A nanobody against a cytosolic protein, one variant at a time

The starting design is a nanobody whose position on its target, a cytosolic protein, is unsettled: the prediction cannot place it with confidence. All the structures and binding outcomes that follow come from computation, and none has been measured.

The target sequence is: MSHHKHRRSIVNRLARIEGHVRSIKEMAQQDRDCGDLLIQIAAVRKALDNTGKLILRDHLEGCVVEAIRSGNQEKVLGDLKDALDKFIR

The starting nanobody is: DVQLVESGGGLVQAGGSLGLSCAASGTIADFNEMGWYRQAPGKQREMVATSFSGGGTNYADSAKGRFTISRDNAKNTVYLQMNSLKPEDTAVYYCNYYQLSPSFEDYDYWGQGTQVTVSS

Modelled complex:
């Protein structure tokens, strides 16, 4: 289902994160300063957090549509709560 | 709202060298990735080399050892030095600026492209 209008964005974001982590690995291999490494790690953490928020938004939008179509609102809300708990905690 | 100004490119004989530059202006994020992608006729656009604002680089296998990306953070400018050019390097080279978004929109900006032609 080409159901998620953000799919290409999510894949692109993850590809950029992958490249960023690779560069951090190389910096560490080159014995770069710990402060420099931590700055880059913080950027990657932010990037992953933002990507997760996009994934969660896509899931939420899908859940709302499914609840309207199916009328099974309790199950759909339960599934959404589970996803939210896994991401935020 | 990032604007990219590319310069460089042109025609060169195999074995020769070219330098590309790309300056970014506008609202520049502290953490961003800038670099070069290329697209040859009939092929998909591919990464050539990228540089992160805090340091670190990535290179395509085809570029390693021949191309060098460098970055001037004060000018928000990246440079690609291309040495030992081959006819297979013939492509339109695009500068790319990418920053991670706190919103749900990607900040992915592209230059207009510059032609690099390597004759045998």
């Amino acid at each position: 289902m080409s159901h998620h209008k953000h799919r290409r964005s999510i894949v692109n974001r993850l590809a950029r994160i992958e490249g960023h982590v690779r560069s951090i690995k190389e910096m560490a291999q080159q014995d770069r300063d710990c402060g420099d490494l931590l700055i880059q790690i913080a950027a990657v953490r932010k990037a992953l957090d933002n990507t997760g928020k996009l994934i969660l938004r896509d899931h939420l939008e899908g859940c709302v549509v499914e609840a309207i179509r199916s009328g099974n609102q309790e199950k759909v809300l339960g599934d959404l709560k589970d996803a939210l708990d896994k991401f935020i905690r | 709202d990032v604007q990219l100004v590319e310069s460089g490119g042109g025609l060169v004989q195999a074995g020769g060298s070219l330098g590309l530059s790309c300056a970014a202006s506008g609202t520049i994020a502290d953490f961003n990735e800038m670099g070069w992608y290329r697209q040859a006729p009939g092929k998909q656009r591919e990464m050539v080399a990228t540089s992160f604002s805090g340091g670190g680089t990535n290179y395509a296998d085809s570029a390693k050892g021949r191309f060098t990306i460098s970055r001037d953070n004060a000018k928000n400018t990246v440079y690609l030095q291309m040495n030992s050019l081959k006819p297979e390097d013939t492509a339109v080279y695009y500068c790319n600026y990418y920053q991670l978004s706190p919103s749900f929109e990607d900040y992915d900006y592209w230059g207009q492209g510059t032609q690099v032609t390597v004759s045998s």

Residues are numbered sequentially along each chain, without an antibody numbering scheme. Mutations are always in the binder, and each variant is built on and compared with the baseline, the best design so far.

According to the prediction, N96->E makes the binder no better or worse at holding the target. This CDR3 mutation trades a neutral amide for a longer, negatively charged side chain. Neither version has a dependable pose, so there are no contacts to interpret, and the starting design remains the baseline.

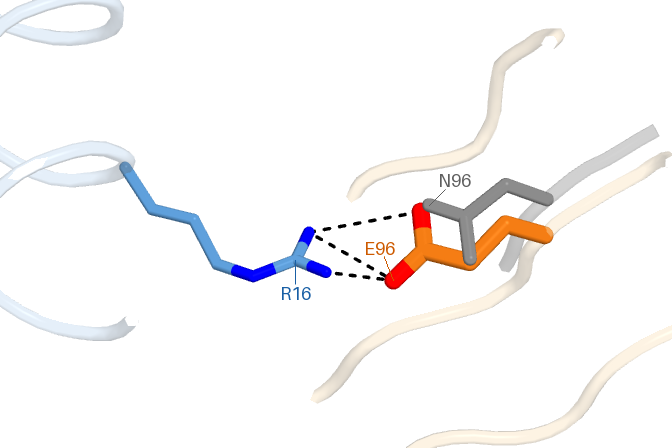
N96->E near target R16, with the old side chain in gray, the new one in orange and target residues in blue. In every panel, a dashed line is a polar contact in that particular model; some don't hold up in repeat predictions, and the text doesn't count them.

Against the baseline, F31->L + Y98->V + D108->W ranks lower for predicted binding. Aromatic rings in CDR1 and CDR3 give way to smaller aliphatic groups, and a CDR3 acid becomes a bulky indole. The binder still has no settled position, and the loss cannot be assigned to any one mutation.

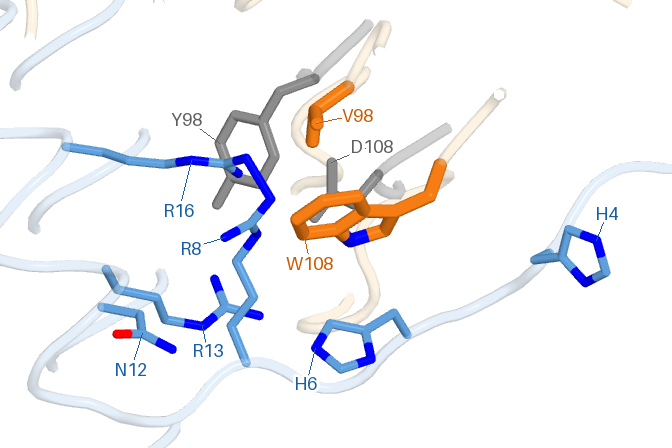
D108->W and Y98->V, with target residues including N12, R13 and R16.

The computed outcome for Y98->W + S101->T + D106->G is a loss relative to the baseline. Within CDR3, this enlarges a ring, adds a methyl group to serine and replaces an acid with flexible glycine. The pose stays uncertain, leaving the cause open.

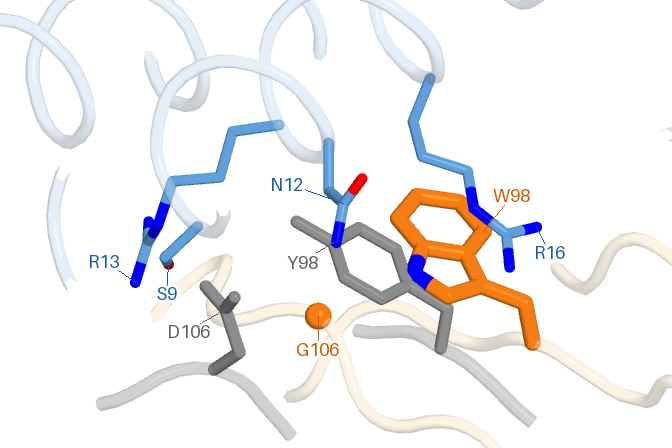
Y98->W and D106->G, with target S9, N12, R13 and R16.

S101->K + S103->R + E105->D is predicted to leave the binder about as good at holding the target as before. CDR3 gains long, positively charged side chains and has an acid shortened, but no reliable interface emerges. The baseline is unchanged.

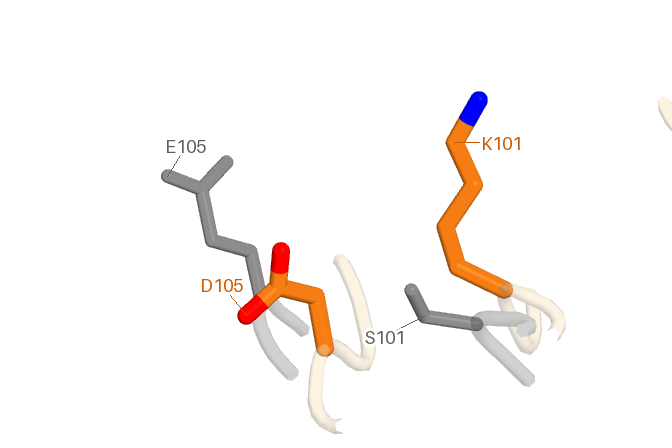
S101->K and E105->D, with the old binder laid onto the new pose and no target residue close enough to draw.

Set beside the baseline, Y98->D ranks lower for modelled binding. There is again no trustworthy pose to read. Because this mutation comes alone, however, it suggests that the tyrosine offers something a short acid cannot.

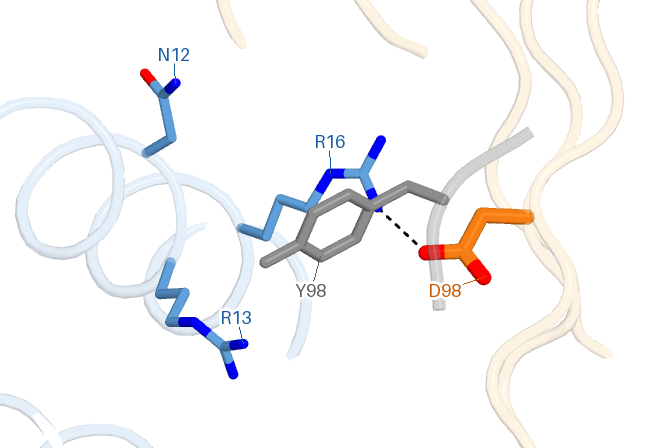
Y98->D, with target N12, R13 and R16.

For S101->V, the predicted outcome is a large gain. Where the serine had no definable contacts, the valine rests against target A43 and K46, and the binder now takes up a clear position. Alanine's methyl group and the hydrocarbon stem of lysine offer a small nonpolar patch, which plausibly suits valine better than the polar serine, threonine or lysine tried here. This variant becomes the baseline.

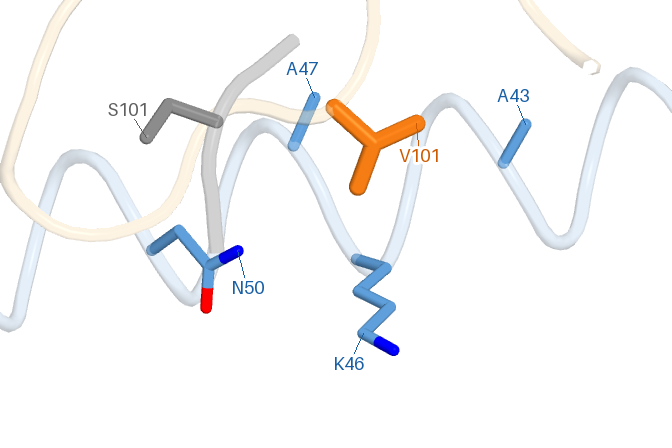
S101->V beside target A43, K46, A47 and N50, with the old binder laid onto the new pose.

In the prediction, Y98->E makes the binder far worse at holding the target. In the baseline, Y98 lies against target R16; with glutamate, the whole pose becomes uncertain. An acid might seem a natural partner for arginine, but both aspartate and glutamate have now fared worse here. The likely lesson is that this position needs a broad ring for the arginine to lie along, which opposite charge does not replace.

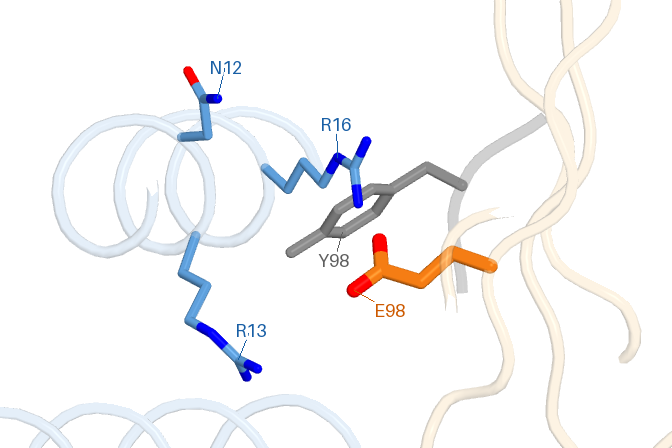
Y98->E, with target N12, R13 and R16.

Compared with the baseline, G55->Y ranks far lower for predicted binding. This CDR2 glycine only grazes target S23, M27 and R32, and with tyrosine the binder can no longer be placed reliably. The ring may be too large for the available space, or may disturb the shape of the loop.

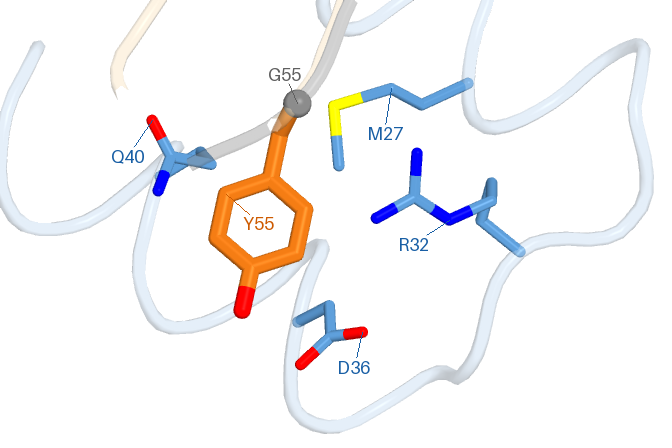
G55->Y near target M27, R32, D36 and Q40, with the variant laid onto the earlier design's pose.

The modelled outcome for F52->Y + S103->E + E105->D is a gain over the baseline. In CDR2, Y52 keeps the phenylalanine's contacts with target G19, H20 and S23 and adds a hydrogen bond to the backbone of G19. Glycine leaves its backbone exposed, a reasonable opportunity for a tyrosine hydroxyl. In CDR3, position 103 keeps its backbone hydrogen bond to target R13, and position 105 still just brushes that arginine. Elsewhere, binder E33 comes against target R16, and binder N58 against target R22. The tyrosine is a tempting explanation, but the mutations arrive together and none can claim the gain. All three enter the baseline.

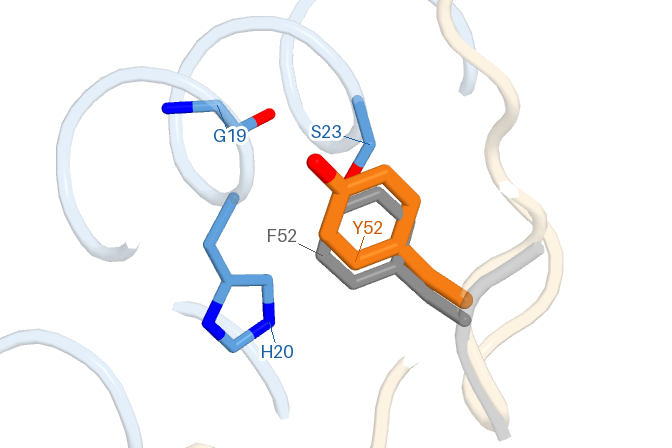
F52->Y, with target G19, H20 and S23.

Y98->R + V101->T + D105->N is expected to make the binder worse at holding the target. The pose shifts: R98 scarcely reaches target R16, T101 loses the valine's hold on A43 and K46, and N105 has no lasting contact. Binder P102 moves against target A43, while binder F31 leaves I39 and A43 and binder E33 leaves R16. Placing arginine beside arginine and a hydroxyl on a nonpolar patch could each hurt, though their effects cannot be separated.

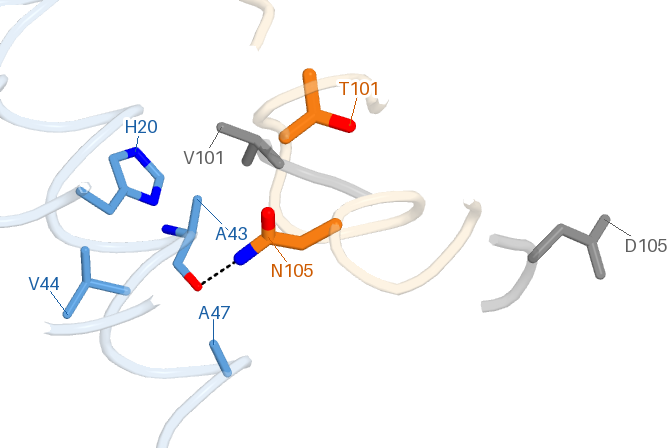
V101->T and D105->N, with target H20, A43, V44 and A47 and the old binder laid onto the new pose.

With the baseline as reference, F104->R ranks far lower for computed binding. The CDR3 phenylalanine nestles against target K53, L54 and R57, while its backbone hydrogen-bonds to R13. Arginine keeps none of this. Binder P102 and E103 also lose their backbone bonds to R13, and binder E33 loses contact with R16. The ring probably anchors this stretch of loop on the leucine and the stems of the basic residues, where another positive charge would be repelled.

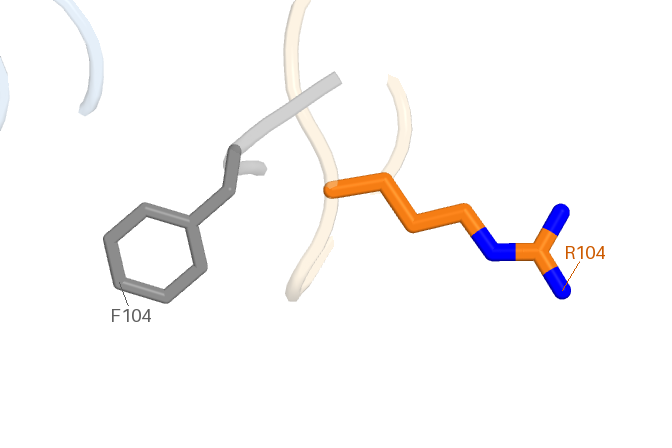
F104->R, with the old binder laid onto the new pose and no target residue near enough to show.

The predicted result of F31->V is a large loss. In CDR1, the phenylalanine covers target I39 and A43, whereas valine makes only glancing contact with A43. Binder E33 also comes away from target R16. Both side chains are hydrophobic, so the difference probably lies in reach and surface area: valine seems too short to span this patch.

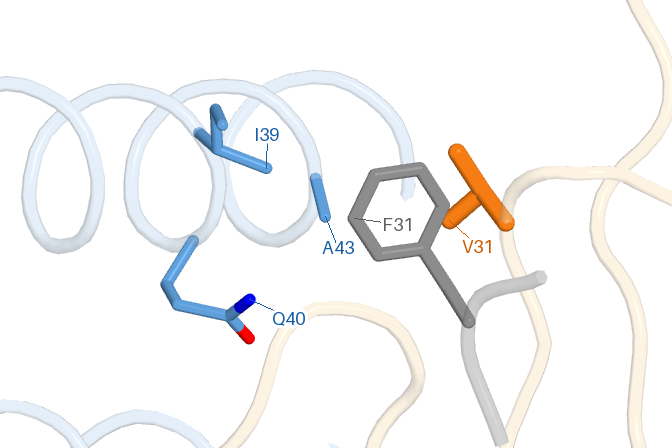
F31->V, with target I39, Q40 and A43.

According to the model, G55->A makes the binder better at holding the target. The glycine in the current baseline only skims target R32, but alanine fits against M27 and Q40. Binder S53 and G54 gain backbone hydrogen bonds to Q40, although binder E33 loses its packing against target R16. A methyl group appears to fill a small gap and may steady the loop, where the much larger tyrosine lost the pose. The mutation is carried into the baseline.

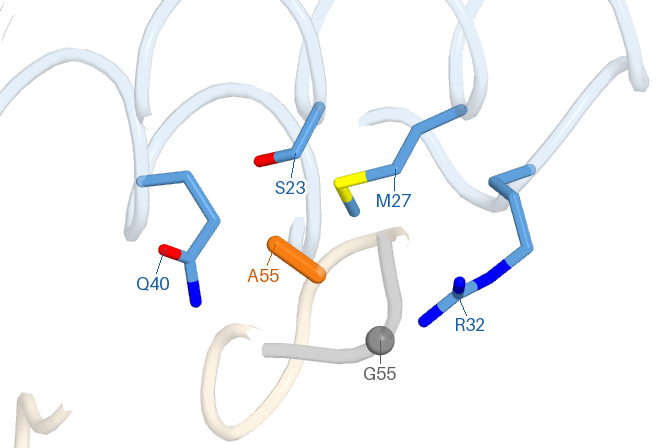
G55->A, with target S23, M27, R32 and Q40.

Relative to the baseline, L100->M ranks lower for predicted binding. Both side chains sit against target H20 from this CDR3 position, and the one notable change is that binder F31 loses contact with target Q40. The contacts do little to explain the result, though branched leucine may fit more snugly than flexible methionine.

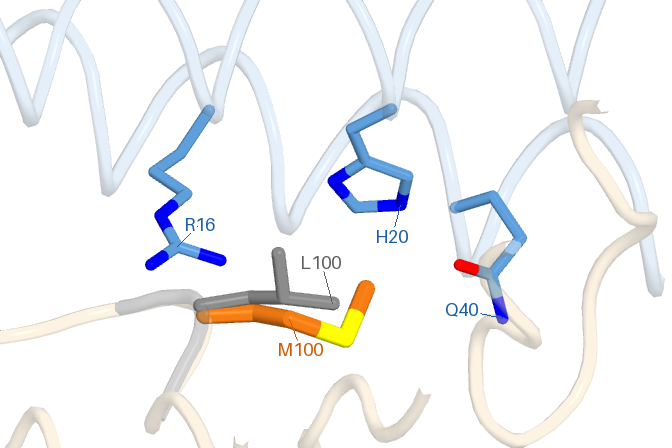
L100->M, with target R16, H20 and Q40.

For F31->Q + A55->I + D105->W, the computed outcome is a large loss. Q31 only brushes target I39 and A43, where phenylalanine lay firmly against them and Q40. I55 keeps M27 and Q40, reaches D36 and forms a backbone hydrogen bond to R32, while W105 stays at the fringe of R13. Binder Y52 gains a hydrogen bond to the backbone of target H20, and binder T57 a backbone bond to S23. However, binder S53 and G54 lose their backbone bonds to Q40, and G54 its bond to R32. Losing the ring at 31 and rearranging CDR2 may both contribute; new contacts alone do not guarantee a better prediction.

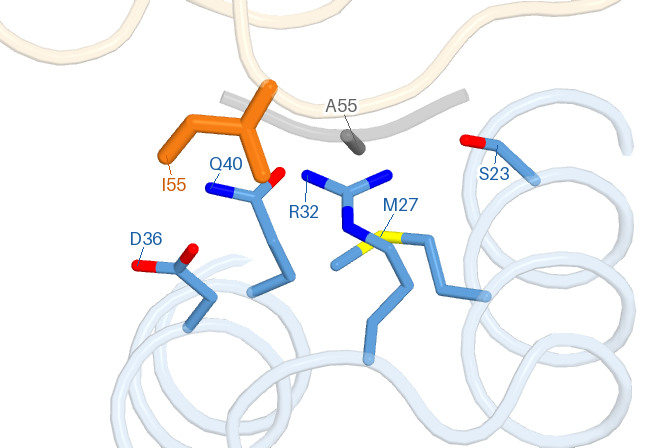
A55->I, with target S23, M27, R32, D36 and Q40.

The prediction is that S53->L + G56->P + D105->S makes the binder far worse at holding the target. In the baseline, the backbone of S53 bonds to target Q40, G56 lightly touches S23 and M27, and D105 grazes R13. The variant has no dependable pose. Proline restricts the backbone and leucine adds bulk, so a distorted CDR2 is plausible, but no mutation is tested alone.

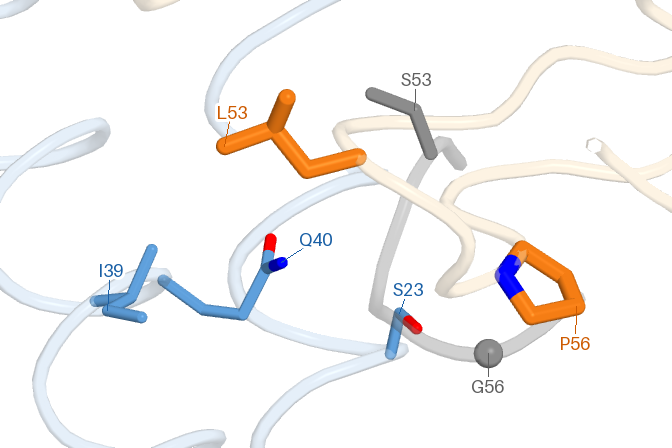
G56->P and S53->L, with target S23, I39 and Q40.

The best design overall carries F52->Y + G55->A + S101->V + S103->E + E105->D. It ranks far above the start for predicted binding, with an interface modelled at moderate confidence.

Its sequence is: DVQLVESGGGLVQAGGSLGLSCAASGTIADFNEMGWYRQAPGKQREMVATSYSGAGTNYADSAKGRFTISRDNAKNTVYLQMNSLKPEDTAVYYCNYYQLVPEFDDYDYWGQGTQVTVSS

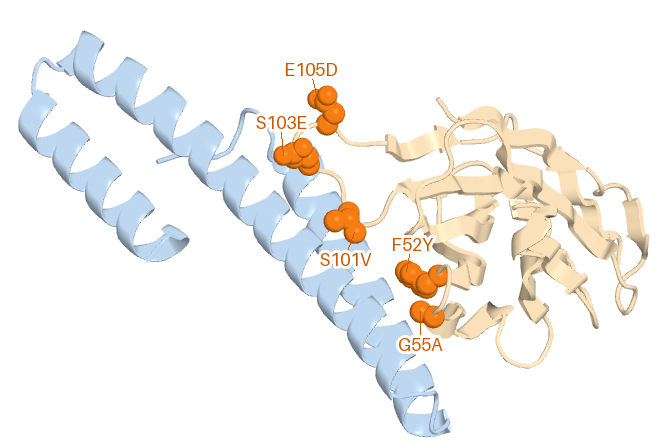
The final complex, with the target in pale blue, the binder in pale orange and side chains that differ from the start as orange spheres.

On this largely helical surface, the predictions favor nonpolar side chains of the right size. Single mutations support valine at binder position 101 against target A43 and K46, phenylalanine at 31 over I39, Q40 and A43, and phenylalanine at 104 against K53, L54 and R57. They also support tyrosine at 98 along target R16, leucine at 100 against H20, and alanine at 55 against M27 and Q40. Tyrosine at 52 covers target G19, H20 and S23, though its advantage is not isolated and its bond to G19 is absent from the final model, where binder N58 makes one.

Polar contacts surround these anchors. Target R16 forms salt bridges with binder E33 and D108 and hydrogen bonds with N96 and framework Y37. Target R13 pairs with binder D106 and with the backbone of P102, E103 and F104, while the CDR2 backbone engages target R32 and Q40. These contacts look worth preserving, though most are not tested individually. The predictions argue against an acid at 98, arginine at 104, a short side chain at 31, methionine at 100 and a large ring at 55, and, less directly, against polar residues at 101 and added bulk or proline in the CDR2 turn.